Client: What chemical problem does this site pose for a minibinder? The target is an ATP-binding cassette domain-containing protein from Flavobacterium.

Target sequence: MLSDVYLSCNTGDIVGLFGRNGSGKSTFLKIVFGSLSVDNKHITIDKKKLDKPFSSKNAIGFLPQNQFIPNYLKVKTSVNLFIENHQKINLFIDDIVINKIRGKKINELSFGELRYLEIKILLYSENKFILPEEPFQGLSPIYVEKIKDLILDSKRDKGIIITDHNYSQVLEIVNKLYMIKEGTLFF

Starting binder: MESKEVKVVFDIMEVHMKSMGLEEELEEIKKKSFEEALDLLENYPFPFNRKELERIRKEYKELKKKK

Structure prediction before any mutation:
């Protein structure tokens, strides 16, 4: 159990959260998201304290480690469920990876293609702050590079908090780093 | 009978809420009418397209009228 939680993330930040398995990374993400309550937290997003998930709109978008888009959907339908702005959709599909898959169903995608799609959907959402959980896990070096590029491009108008066991890849893109050891957060 | 699009929204939200440890909240949502559940889901901080949710709600209402 985390005892004290201090973290800040501003627009333009890419914050890395490092720690061993069992250190509390998943618990920390739930605390940041607001689905797990703790008494002593000081988490600020653009210098504002976080609200609970159901009491605040557009607070934080969480990317689960597991697939969240059902296999029976088409890629095009999935994009329309999350991205409202027509100009954003045009930018979204102006992408070699997306263009190759846009006529397919979700169940026809490789793991790398699926993960890329899910991450890009979240980064193009209206949420200003994004929590990708293990975005690089299980991916080829080519897809890791592609996802790093997506994240770097998105920081212009978003703040991002990443946890991933591929520490070297996270270190290449972060401007802020926190370590978790035995439920304690270190800057 | 619920529309196919309402099912899609709930399938997505079930996965997301379970992964965040919100199983109790999910079970409460399942007890509600589809309209009440959609109202709660619009405020959930997952990035659904709000115009698309409203379109789905209107289609659901029209399907209920025809029955």
């Amino acid at each position: 159990m985390l005892s004290d939680v201090y973290l800040s993330c501003n627009t333009g930040d890419i914050v890395g959260l490092f720690g061993r398995n069992g250190s509390g990374k998943s618990t920390f993400l739930k605390i940041v998201f607001g689905s797990l309550s703790v008494d002593n937290k000081h988490i600020t997003i653009d210098k504002k304290k976080l609200d609970k998930p159901f009491s605040s709109k557009n607070a934080i978008g969480f990317l689960p480690q597991n697939q969240f888009i059902p296999n029976y959907l088409k890629v095009k339908t999935s994009v329309n469920l999350f991205i409202e702005n027509h100009q954003k959709i045009n930018l979204f599909i102006d992408d070699i990876v997306i263009n190759k898959i846009r006529g397919k169903k979700i169940n026809e995608l490789s793991f790398g293609e699926l993960r890329y799609l899910e991450i890009k959907i979240l980064l193009y959402s209206e949420n200003k702050f994004i929590l990708p959980e293990e975005p690089f896990q299980g991916l080829s070096p080519i897809y890791v590079e592609k996802i790093k590029d997506l994240i770097l491009d998105s920081k212009r108008d978003k703040g991002i908090i990443i946890t991933d066991h591929n520490y070297s890849q996270v270190l290449e893109i972060v401007n802020k780093l926190y370590m978790i050891k035995e439920g304690t957060l270190f800057f | 009978m619920e529309s196919k699009e309402v099912k899609v929204v709930f399938d997505i939200m079930e996965v997301h809420m379970k992964s965040m440890g919100l199983e109790e909240e999910l079970e409460e949502i399942k007890k509600k009418s589809f309209e009440e559940a959609l109202d709660l889901l619009e405020n959930y901080p997952f990035p659904f397209n709000r115009k698309e949710l409203e379109r789905i709600r209107k289609e659901y209402k029209e399907l209920k009228k025809k029955k």

Consultant: The site mixes aromatic and aliphatic side chains with charged groups and exposed backbone. A binder has to cover the oily surface without leaving polar groups stripped of water and unpaired. All structures and binding changes here are computed, not measured.

Client: In the first trial, does the binder lose affinity with leucine in place of Met20?

Consultant: No, predicted affinity is preserved. Met20, in the binder's first helix, lies against target Lys30, Phe33 and Phe62, with a backbone hydrogen bond to Ser35. Leucine keeps that bond and both rings, and trades Lys30 for target Phe54. Either hydrophobic side chain seems to suit this aromatic patch. The starting binder remains the working design.

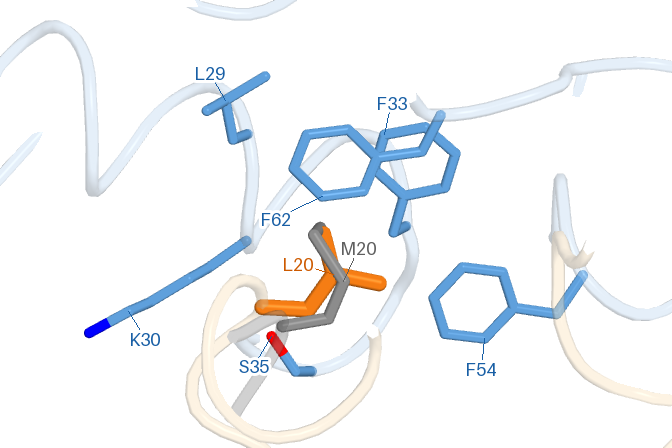
Leucine in place of Met20 near target Lys30, Phe33, Phe54 and Phe62, with the old side chain gray, the new one orange and target residues blue. The close-ups each come from a single predicted structure, whose polar contacts are dashed; only those that persist from model to model count as bonds in the text.

Client: Does tyrosine in place of Asn49 push affinity up or down?

Consultant: Down, by the prediction. Asn49, in a binder loop, hydrogen-bonds to the backbone of target Asn80, pairs its own backbone with that of Leu81, and rests against Phe82, Ile83 and Glu84. The tyrosine variant cannot be placed reliably, so its contacts are unknown, though the ring may fit poorly where a small amide sits. The mutation is dropped.

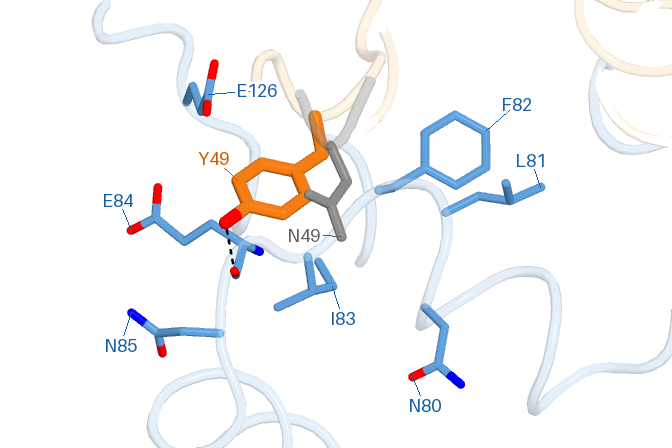
Tyrosine in place of Asn49, with target Asn80, Leu81, Phe82, Ile83 and Glu84.

Client: Say whether arginine in place of Asn49, together with tryptophan in place of Lys51, raises binding.

Consultant: It doesn't; predicted binding falls sharply. The pair removes the Asn49 amide and the charge that lets Lys51, in the binder's fourth helix, form a salt bridge with target Glu84. Either loss could matter, but the modelled complex is uncertain and the effects cannot be separated. Neither mutation is kept.

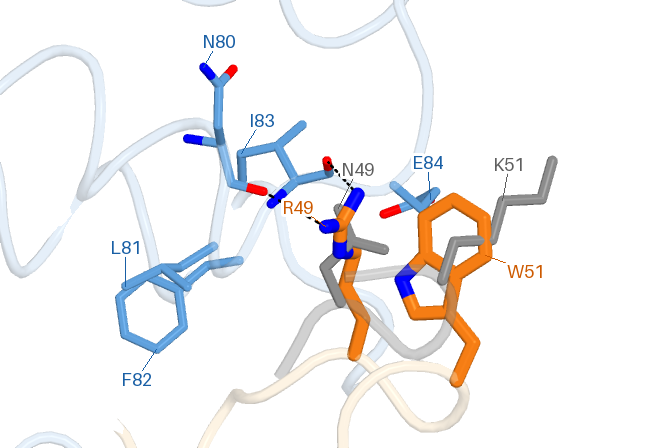
Arginine in place of Asn49 and tryptophan in place of Lys51, with target Asn80 through Glu84.

Client: Is isoleucine in place of Phe46 expected to keep, gain or lose binding?

Consultant: It is likely to gain binding. Phe46, in the binder loop, touches target Phe82, whereas isoleucine has no consistent contact, so the local packing doesn't explain the gain. Elsewhere, binder Pro45 gains a backbone-to-backbone hydrogen bond with target Phe62, and binder Lys7 and Ser19 reach target Tyr72 and Pro64, respectively, while binder Met20 and Tyr44 give up some contacts. Perhaps the smaller residue lets the binder settle differently. Ile46 enters the working design.

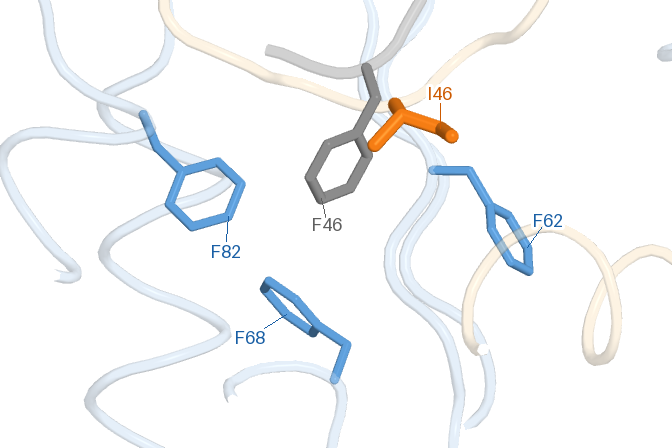
Isoleucine in place of Phe46, with target Phe62, Phe68 and Phe82.

Client: Is a variant with alanine in place of Val8 and phenylalanine in place of His16 worth synthesizing for tighter binding?

Consultant: Yes, likely worth it, as predicted binding improves. Both positions are in the first helix. Alanine keeps valine's contacts with target Tyr72 and Leu73 and adds a backbone hydrogen bond to Tyr72. Phenylalanine gives up histidine's hydrogen bond to the backbone of target Phe62 but still sits among Phe62, Pro64 and Phe68. Binder Lys4 and Ile12 gain contacts, while binder Pro45 loses its new hydrogen bond.

A smaller residue may let the helix approach more closely, and a nonpolar ring may better suit those oily neighbours, but neither mutation can be credited alone. Both join Ile46 in the working design.

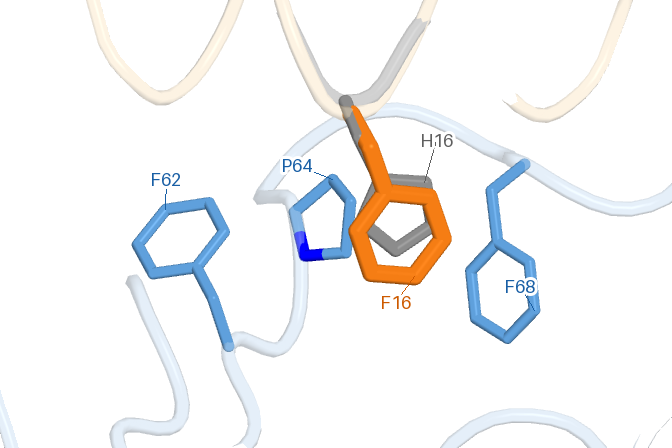
Phenylalanine in place of His16, with target Phe62, Pro64 and Phe68.

Client: Pick the word for binding with phenylalanine in place of Pro47 and arginine in place of Glu52: stronger or weaker?

Consultant: Weaker, as modelled. Pro47, in the binder loop, meets target Phe82 and Leu122, and phenylalanine also reaches Phe68, Ile121 and Ser125. In the fourth helix, arginine keeps glutamate's contacts with target Asn80 and Leu81 and adds a backbone hydrogen bond to Glu84. However, binder Lys51 loses its salt bridge, and binder Asn49 its packing against Leu81. The added contacts may come at the expense of the loop's existing fit. The pair is set aside.

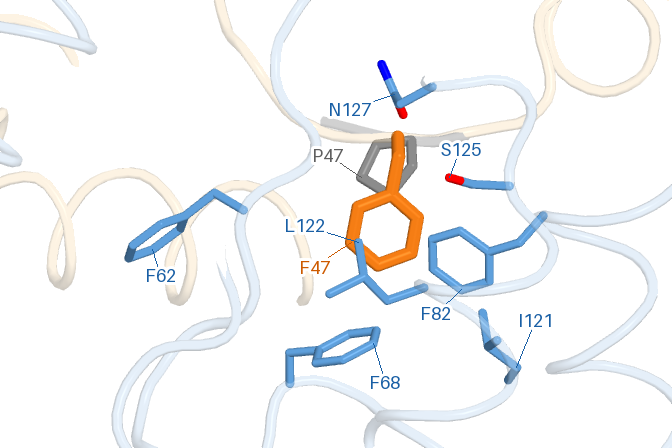
Phenylalanine in place of Pro47, with target Phe68, Phe82, Ile121, Leu122 and Ser125.

Client: Does the binder lose affinity with histidine in place of Tyr44 and aspartate in place of Asn49?

Consultant: Yes, a large loss is predicted. Tyr44, in the binder loop, leans on target Phe54, which histidine only grazes. Aspartate keeps the backbone pairing with target Leu81 but loses the hydrogen bonds that Asn49 now makes to the backbones of Asn80 and Ile83. Although shaped like asparagine, it has no side-chain donor, and it puts a negative charge near target Glu84. That is a plausible cause, though histidine may contribute. The working design stands.

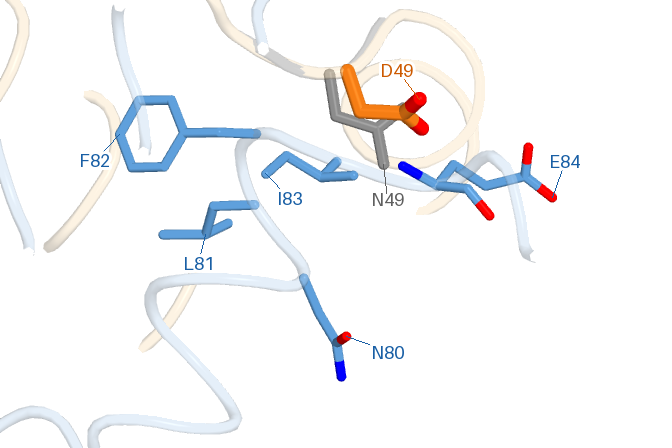
Aspartate in place of Asn49, with target Asn80 through Glu84.

Client: Which way does glutamate in place of Met20 move affinity, up or down?

Consultant: Down, in the prediction. Methionine covers target Phe33 and Phe62. Glutamate retains only Phe62, and binder Ser19 loses touch with that ring. Since leucine is tolerated here, the likely trouble is a carboxylate, which prefers water, facing a hydrophobic patch. Met20 stays.

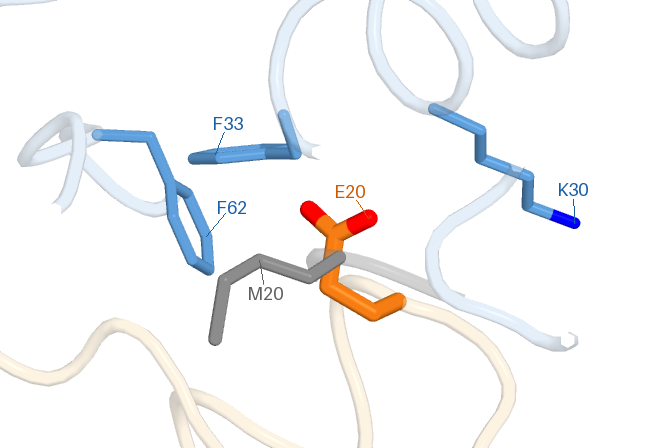
Glutamate in place of Met20, with target Lys30, Phe33 and Phe62.

Client: Say whether lysine in place of Arg50 raises binding.

Consultant: It doesn't; computed binding is flat. Arg50, in the fourth helix, sits near the similarly charged target Lys57. Lysine keeps the positive charge and just brushes target Glu84, apparently too lightly to matter. The mutation is not carried forward.

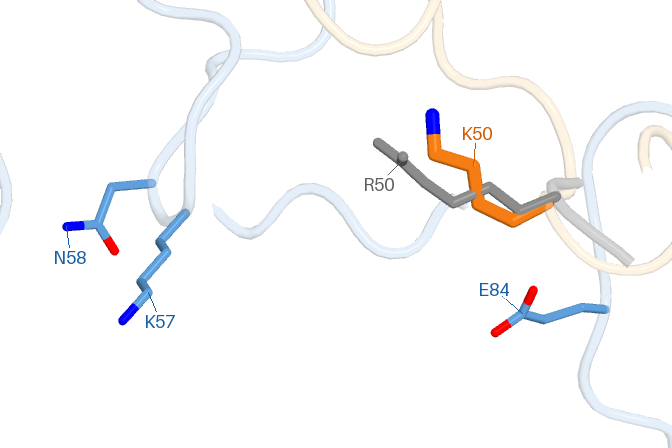
Lysine in place of Arg50, with target Lys57, Asn58 and Glu84.

Client: Should methionine in place of Arg50 keep, gain or lose binding?

Consultant: It is likely to keep it. Methionine removes the positive charge near target Lys57 and makes only glancing contact with Glu84. With neutral and charged residues faring alike, any repulsion from Lys57 seems to cost little. The working design retains Arg50.

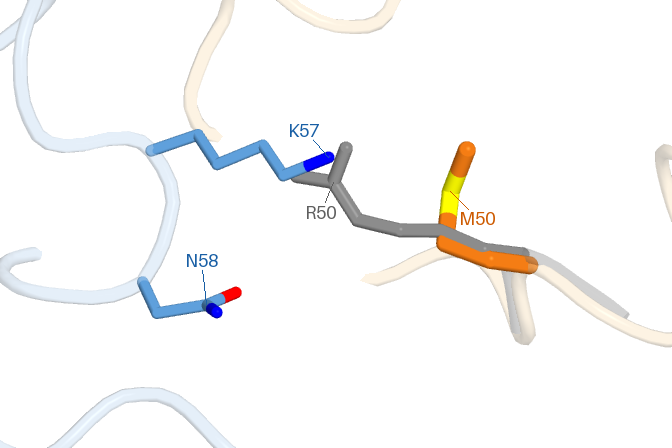
Methionine in place of Arg50, with target Lys57 and Asn58.

Client: Is methionine in place of Asn49 worth making if I want tighter binding?

Consultant: No, it is predicted to bind far worse. The backbone pairing with target Leu81 survives, as do contacts with Phe82 and Glu84, but the hydrogen bonds to Asn80 and Ile83 disappear. Binder Lys51 also loses its salt bridge. This trial changes one residue and adds no charge, which suggests that the amide's bonding and fit matter in themselves. Asn49 stays.

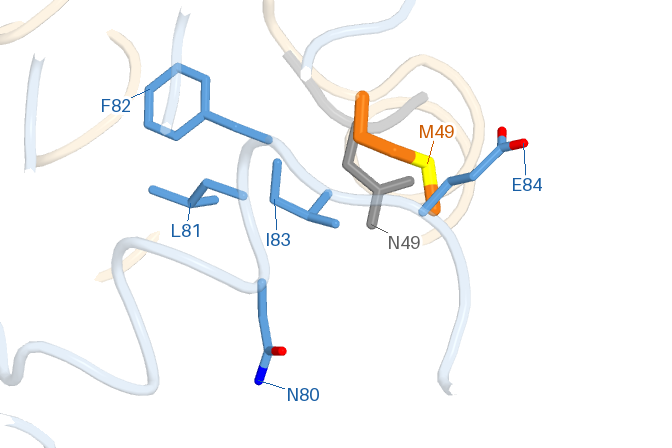
Methionine in place of Asn49, with target Asn80 through Glu84.

Client: With phenylalanine in place of Tyr44 and leucine in place of Asn49, is binding stronger or weaker?

Consultant: Much weaker, as predicted. Phenylalanine meets target Phe54 as tyrosine does. Leucine, though close to asparagine in size, loses every hydrogen bond to the target at this position and touches only Phe82. The binder shifts, and its Lys4 and Pro45 lose contacts. The other trials at position 49 make leucine the likelier cause, though this pair doesn't isolate it. Neither is kept.

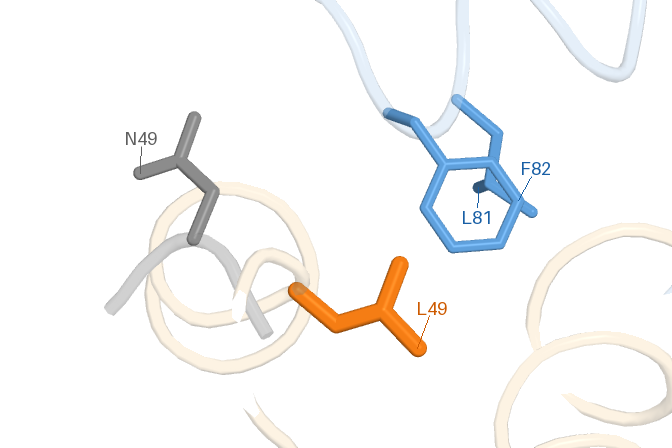
Leucine in place of Asn49, with target Leu81 and Phe82 and the old binder overlaid on the new pose.

Client: Does isoleucine in place of Pro45 cost affinity?

Consultant: Yes, modelled affinity is lost. This loop proline rests on target Phe33 and Phe54. Isoleucine keeps both and adds Ile60, so the contacts don't account for the decline. Proline's ring restricts the backbone and may help hold the loop in shape. Pro45 remains.

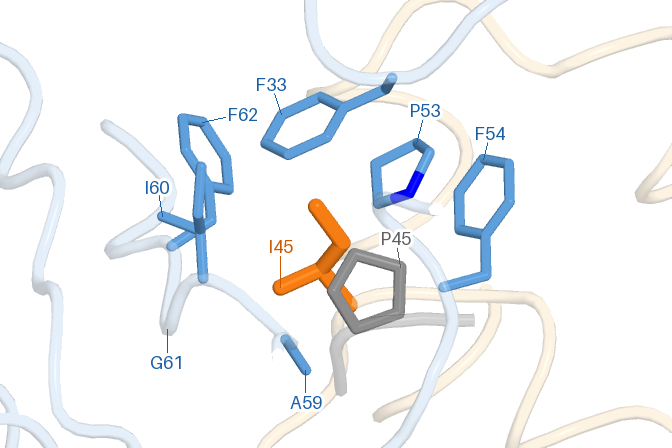
Isoleucine in place of Pro45, with target Phe33, Phe54 and Ile60.

Client: Does tyrosine in place of Phe48 send affinity up or down?

Consultant: Neither direction, the prediction suggests. Phe48, in the binder loop, lies against target Phe82, while tyrosine only skims Leu81 and Phe82. Close packing at this position may be dispensable. The working design is unchanged.

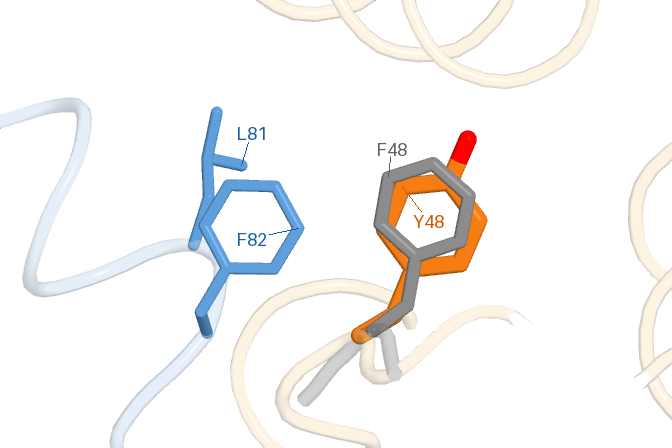
Tyrosine in place of Phe48, with target Leu81 and Phe82.

Client: Say whether serine in place of Glu42 raises binding.

Consultant: It doesn't; expected binding is about the same. Neither residue makes a lasting contact with the target from this spot in the binder's third helix, which probably explains the indifference. Glu42 stays.

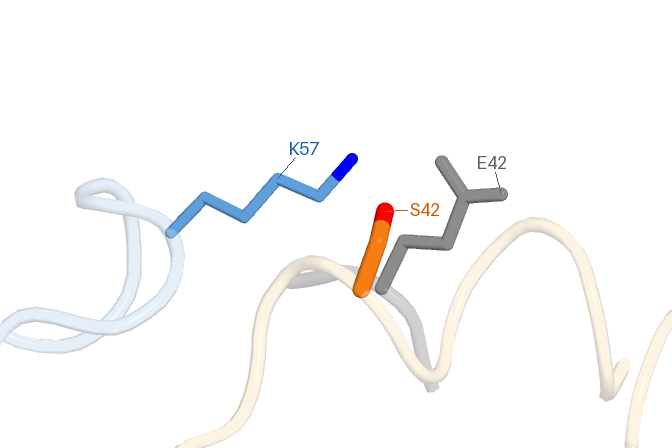
Serine in place of Glu42, with target Lys57.

Client: Where does that leave the working design?

Consultant: The best design overall has alanine in place of Val8, phenylalanine in place of His16 and isoleucine in place of Phe46. Its predicted binding is far better than the starting binder's, and its interface is modelled with confidence.

Final binder: MESKEVKAVFDIMEVFMKSMGLEEELEEIKKKSFEEALDLLENYPIPFNRKELERIRKEYKELKKKK

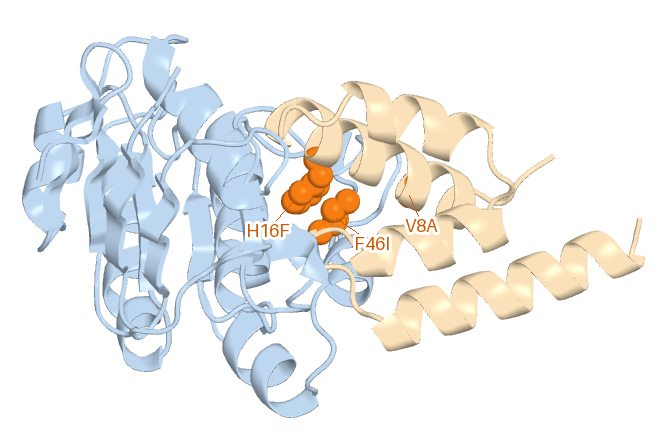
The whole final complex, with the target pale blue, the binder pale orange and the changed side chains Ala8, Phe16 and Ile46 as orange spheres.

Client: What does this target want from a binder?

Consultant: The predictions favor a largely hydrophobic helix face beside a loop with a precise polar anchor. On the helix, they favor small Ala8 against target Tyr72 and Leu73 together with aromatic Phe16 against Phe62, Pro64 and Phe68. Binder Ile12 and Val15 fill out that face, and Asp11 hydrogen-bonds to target Tyr72, though these are never varied. Position 20 suits methionine or leucine over glutamate.

In the loop, the clearest preference is for Asn49, whose amide bonds to the target backbone at Asn80 and Ile83. Every variant replacing it fares worse. The predictions also favor proline at 45 and isoleucine over phenylalanine at 46. Keeping binder Pro47 and the Lys51 salt bridge to target Glu84 looks prudent, though that evidence is indirect. Binder positions 42, 48 and 50 tolerate the mutations tried.

They argue against giving up the Asn49 hydrogen bonds, putting a carboxylate on the aromatic patch, or swapping the loop's prolines for larger residues merely to touch more of the target.